Target, a DUF4878 domain-containing protein from Rhodoferax: MHFTFKPLHILFATGTLLMLSACGGAPSEGDIKTAIEKQMTAEAKGMAQMGGKQASDMMKNLLPEIKSVKKIGCKEDGEKAYKCDVEMEVSQMGNTNKGIAPIRFVKGSDGWIASK

Starting nanobody (VHH): EVQLVESGGGLVQAGGSLRLFCAASGFTVDNYLIAWLRQAPGKRREWVALITFLSITLYADSVKDRFTISRDNAKNTVSLQMNSLKPEDTAIYFCARYDGSGNILWGQGTQVTVSS

Predicted complex (target, then binder):
Amino acid sequence: MHFTFKPLHILFATGTLLMLSACGGAPSEGDIKTAIEKQMTAEAKGMAQMGGKQASDMMKNLLPEIKSVKKIGCKEDGEKAYKCDVEMEVSQMGNTNKGIAPIRFVKGSDGWIASK
Amino acid sequence: EVQLVESGGGLVQAGGSLRLFCAASGFTVDNYLIAWLRQAPGKRREWVALITFLSITLYADSVKDRFTISRDNAKNTVSLQMNSLKPEDTAIYFCARYDGSGNILWGQGTQVTVSS
């Protein structure tokens, strides 16, 4: 019932794998949050390079925290790419703001990459 | 060739306003962290304001509520509106771009002088 002993040796190799590979579906809300946080981490490193350790420490204390992400909708925007309207709740220095922004996501080898 | 060019600096009386512009060529400003920094005579370069790829803005405490950073994607510029200027705001103002890979592109700077 729950297991097939002919496990993948025929039809699975080609048809199923192609369908999975072709299915590069829109990023999940978790994927979106991870991609945005990666970009923000990279930006914090850039501030350290521009302003030194003291500026970096200020940036780490001032950088917003993403409290939640809501995927309003996504449209395909090229191969393995989606443009999504994303609602984010962001906390900065004890203040919380919520807003919607269009963000493009491209699926790379190491996960989703946020861009515009 | 990628570059940043600052403009809008000059001499202004205390309490006055200036608007600085950072014009980008060879790339689009909305894909990057763009920052304004300043260097006063005899002092280290310090961070002033930044705008992230998500259009989140951060300000140094010394300029908060007086300065506003904004991005104009149609003109491919980032600007710094400076209000209620003080003599201690006298500095060379630089814009900078971080590319996410450790490279920083600096502009040439524009002088702002605030007289009493």

Numbering runs sequentially along each chain, with no antibody scheme. The site includes a helical target surface, with Q39, E43 and Q49 alongside nonpolar M47, M50, M59 and L62. All three nanobody CDRs and several framework residues meet it. CDR2 also reaches target P64, strand residues such as Q92 and I103, and K116 at the chain's end. All structures and binding changes here come from computational prediction, and none is measured.

Predicted engagement of the target wanes with D30M. In CDR1, D30 only grazes target K116, and the methionine variant cannot be placed reliably. Losing a negative charge near that lysine may matter, but this is an inference.

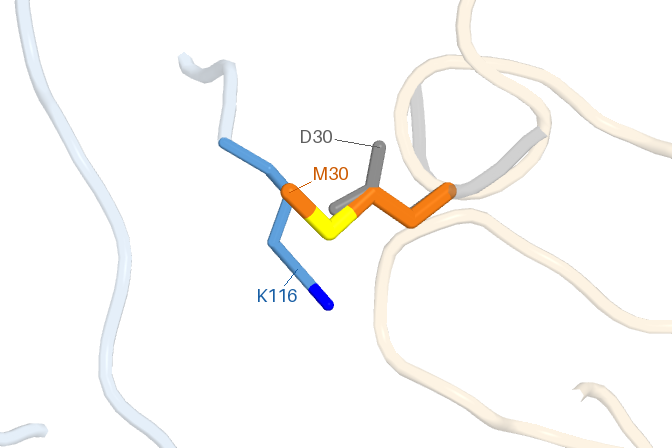
D30M near target K116, with the variant overlaid on the earlier design's pose, the old side chain gray, the new one orange and the target residue blue. These views use one predicted model apiece and draw its polar contacts as dashes; the discussion ignores those that don't recur across predictions.

Carrying A35N, the binder is expected to interact far more weakly than the starting design. A35 in CDR1 rests against target M50. The variant has no trustworthy pose, though a larger, polar amide plausibly fits badly against that methionine.

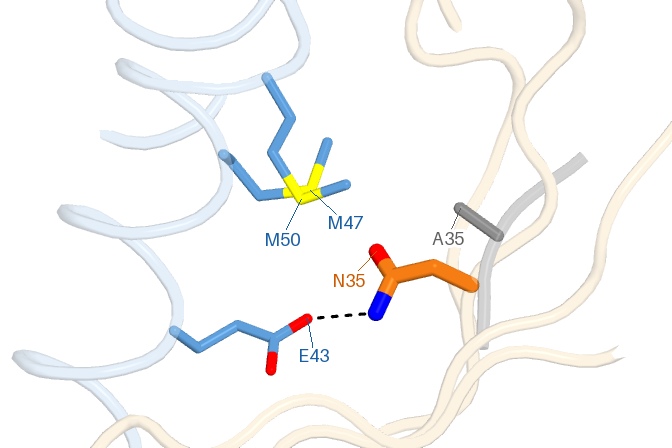
A35N with target E43, M47 and M50.

I56F leaves the modelled hold on the target tighter, and this variant becomes the current lead. In CDR2, isoleucine touches target P64, while phenylalanine reaches both P64 and V90. The larger ring probably covers this nonpolar patch better. Binder F53 also picks up target S115.

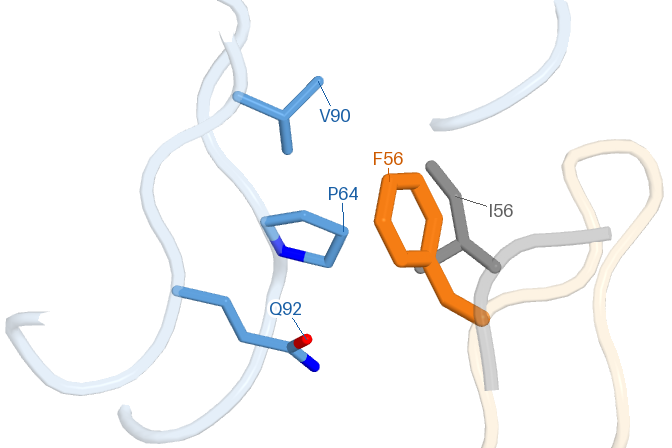
I56F with target P64, V90 and Q92.

Computed engagement falls with F53L. The CDR2 phenylalanine lies against target Q39, A114, S115 and K116, and its backbone hydrogen-bonds to E43 and K116. Leucine keeps those bonds but packs only against K116, which binder D30 and N31 both let go of. The lead keeps F53.

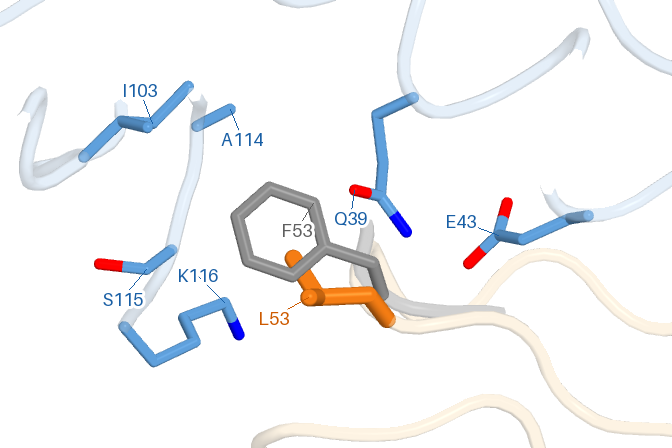
F53L with target Q39, E43, A114, S115 and K116.

With F53Q, the predicted interaction is far weaker than the current lead's. No dependable pose emerges, so the new contacts are unknown. A polar side chain may be a poor replacement for the ring's packing surface.

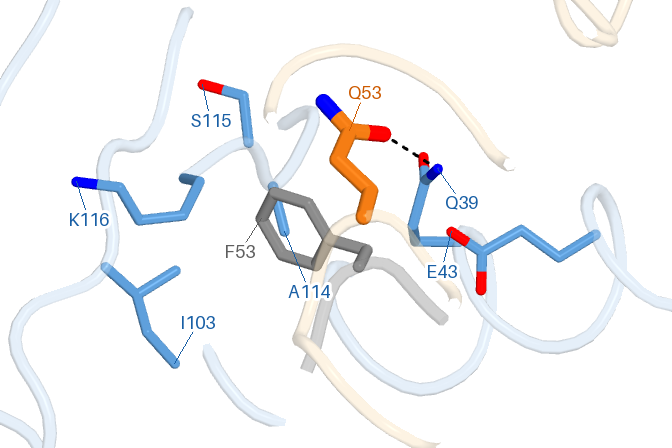
F53Q with target Q39, E43, A114, S115 and K116.

G100N leaves the expected hold about as it was. Glycine in CDR3 just brushes target A42, whereas asparagine packs against it and hydrogen-bonds to target Q39. The cost of desolvating the amide or losing glycine's flexibility may cancel the gain, and the substitution is not kept.

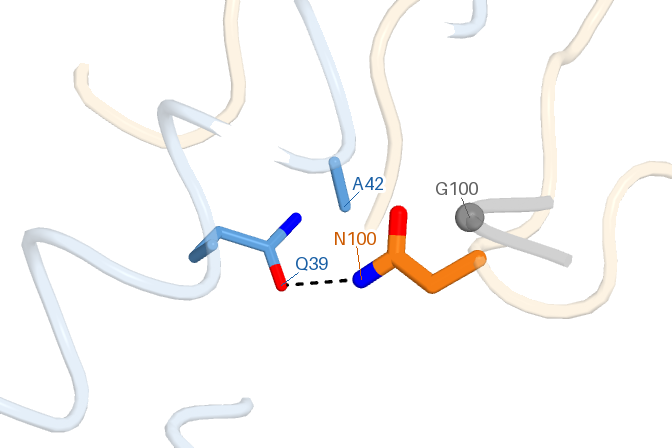
G100N with target Q39 and A42.

Modelled engagement by the T57R variant persists essentially unchanged, so the lead stays. T57 in CDR2 has only a marginal contact with target Q92, and arginine finds no lasting partner, suggesting that this side chain contributes little.

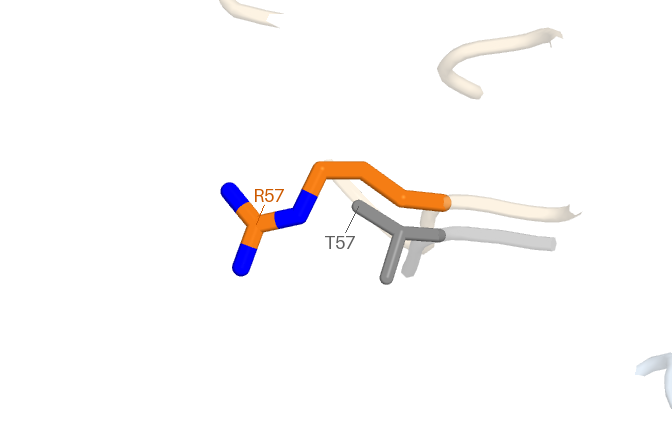
T57R, with no target residue near enough to draw.

Carrying T52S, the binder forms a weaker predicted interaction than the current lead. T52 in CDR2 packs against target E43, which serine hardly reaches. Threonine's methyl group seems useful, and a new contact between binder L54 and target M40 does not make up the difference.

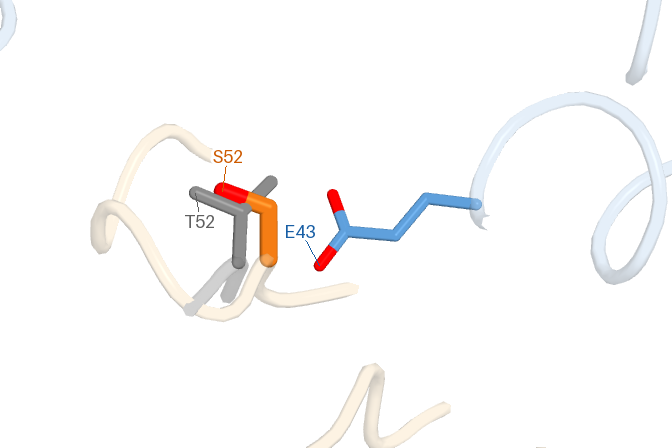
T52S with target E43.

L33G loosens the computed hold. Removing this CDR1 side chain nearly eliminates its contact with target E43, and binder D30 and G102 lose their contacts with target K116 and Q49, respectively. Binder F53 and L54 gain some packing, but glycine probably leaves a gap and a floppier backbone.

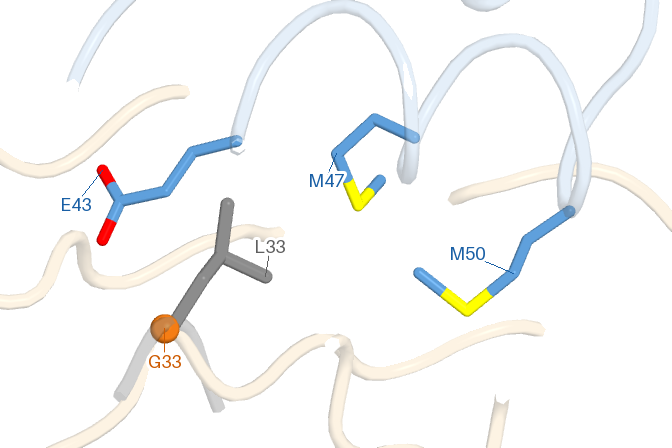
L33G with target E43, M47 and M50.

Engagement is predicted to decline with F53W. Tryptophan retains phenylalanine's contacts and adds packing against target E43 and I103, while the backbone hydrogen bond from binder G102 to target Q49 disappears. The bulkier ring may shift how the nanobody sits, so extra local contact need not help overall.

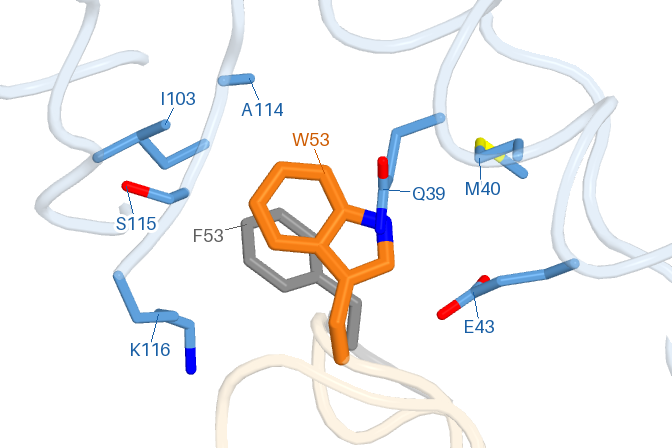
F53W with target Q39, E43, I103, A114, S115 and K116.

With L58I, the modelled interaction is stronger, making I56F/L58I the current lead. In CDR2, leucine touches target L62, and isoleucine adds L63. Binder T57 gains a backbone hydrogen bond to target Q92, and binder L54 meets target I103. Branching nearer the backbone may settle this stretch while keeping it hydrophobic.

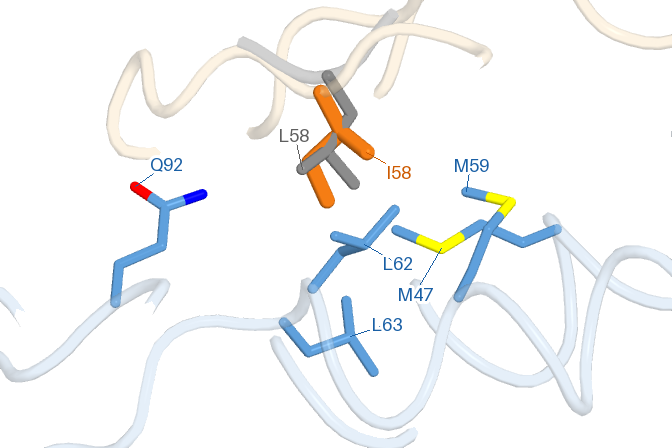
L58I with target M47, M59, L62, L63 and Q92.

G100T leaves the predicted hold looser than the new lead's. Threonine sits more fully against target A42 than glycine does, but binder L54, I58 and W106 lose target M88, L63 and M50, respectively. Since asparagine is tolerated here, threonine's branched shape is a likelier culprit than the mere loss of glycine.

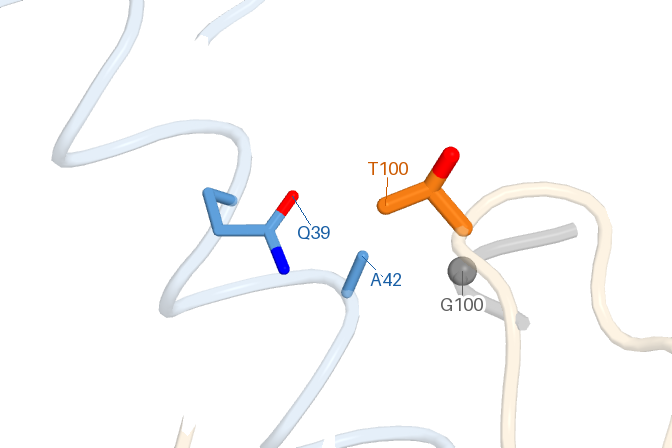
G100T with target Q39 and A42.

Expected engagement weakens with Y98I. The CDR3 tyrosine lies along target A42, E43 and G46, and isoleucine trades A42 for M47 and M50. Target E43 gains a backbone hydrogen bond from binder L33 but loses the one from F53, along with T52's packing. That rearrangement may outweigh the new methionine contacts.

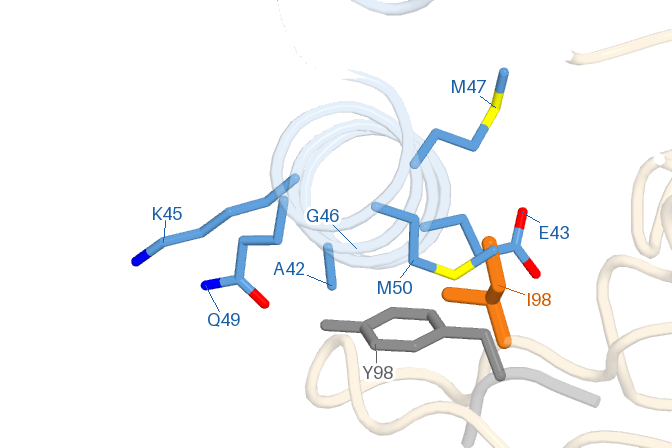
Y98I with target A42, E43, G46, M47 and M50.

Carrying N31S, the binder has a weaker computed interaction than the current lead. N31 in CDR1 hydrogen-bonds to the backbone of target K116, while serine scarcely meets that residue. It is probably too short, and a new hydrogen bond from binder Y98 to target Q49 does not compensate.

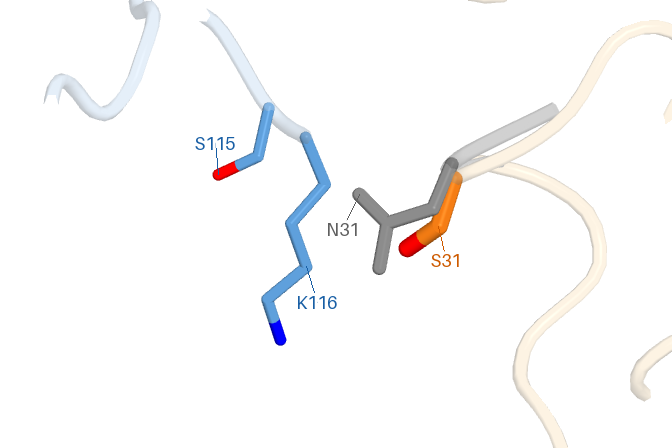
N31S with target S115 and K116.

L50F tightens the predicted hold, and L50F/I56F/L58I becomes the current lead. Leucine in CDR2 contacts target M47 and M59, whereas phenylalanine contacts M47, M50 and A55. Binder L33 gains target G46 and M50, and binder I58 exchanges target L63 for M47, although binder W106 loses target M50. Flexible methionines pack well around aromatic rings, which may explain the gain.

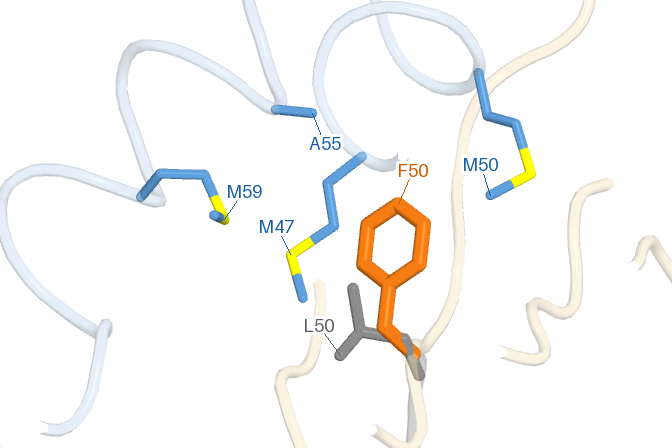
L50F with target M47, M50, A55 and M59.

Modelled engagement stays about level with T57P, which is not carried forward. Threonine's glancing contact with target Q92 gives way to no consistent contact. As with arginine, side-chain identity seems to matter little here.

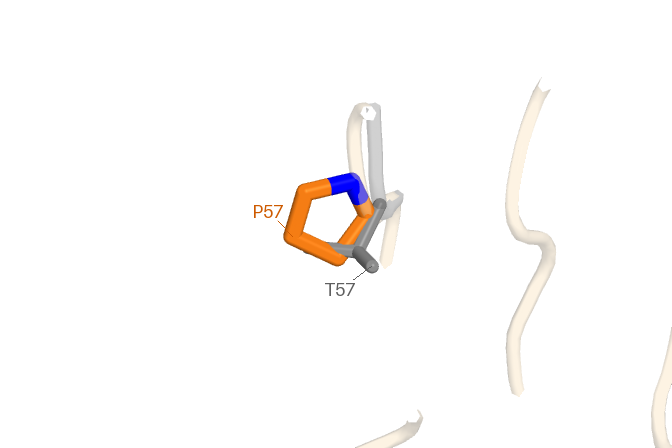
T57P, with no target residue within drawing range.

With F53L made on L50F/I56F/L58I, the predicted interaction is stronger, and the substitution is kept. Leucine gives up target A114 but retains Q39, S115 and K116, plus the backbone hydrogen bonds to E43 and K116. Binder W47, L54 and I58 gain target L62, I36 and L63, respectively. On I56F alone, the same substitution is unfavorable and loses target Q39 and S115 too. L50F and L58I may seat the nanobody so that leucine fits, but no variant separates their roles in this reversal.

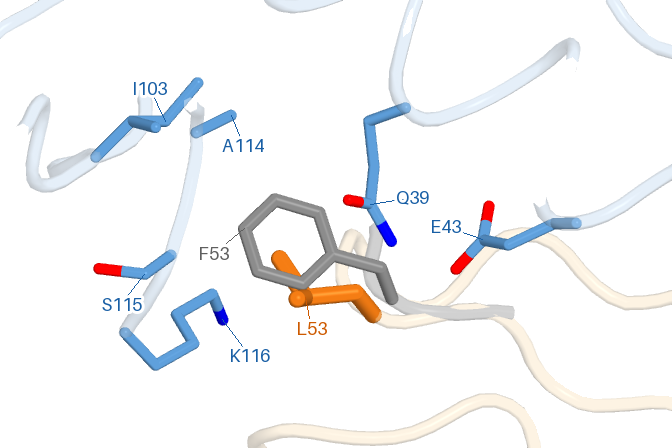
F53L with target Q39, E43, I103, A114, S115 and K116.

The best design overall is L50F/F53L/I56F/L58I, with a confidently modelled interface and far better predicted binding than the start: EVQLVESGGGLVQAGGSLRLFCAASGFTVDNYLIAWLRQAPGKRREWVAFITLLSFTIYADSVKDRFTISRDNAKNTVSLQMNSLKPEDTAIYFCARYDGSGNILWGQGTQVTVSS

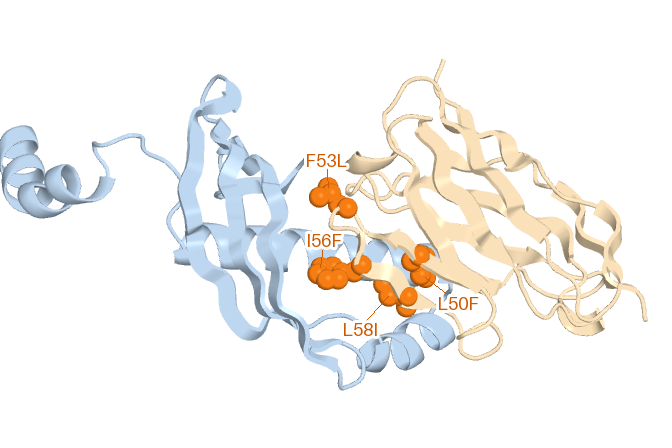
The whole final complex, with the target pale blue, the binder pale orange and side chains that differ from the start as orange spheres.

Against this target, the predictions favor a hydrophobic CDR2 with well-matched shapes. That means phenylalanine at binder position 50 among the target's methionines, another at 56 over target P64 and V90, and isoleucine at 58 beside target L62 and L63. Binder position 53 prefers phenylalanine or leucine, depending on its neighbors, with its backbone bonded to target E43 and K116. It is worth retesting after nearby changes.

Around that core, the predictions favor keeping binder D30 and N31 by target K116, L33 and T52 against target E43, small A35 against target M50, and Y98 along the helix. Binder position 57 tolerates arginine or proline without benefit, and position 100 accepts asparagine but disfavors threonine. They argue against polar amides at binder 35 and 53, tryptophan at 53, and trimming the side chains at 31, 33 or 52.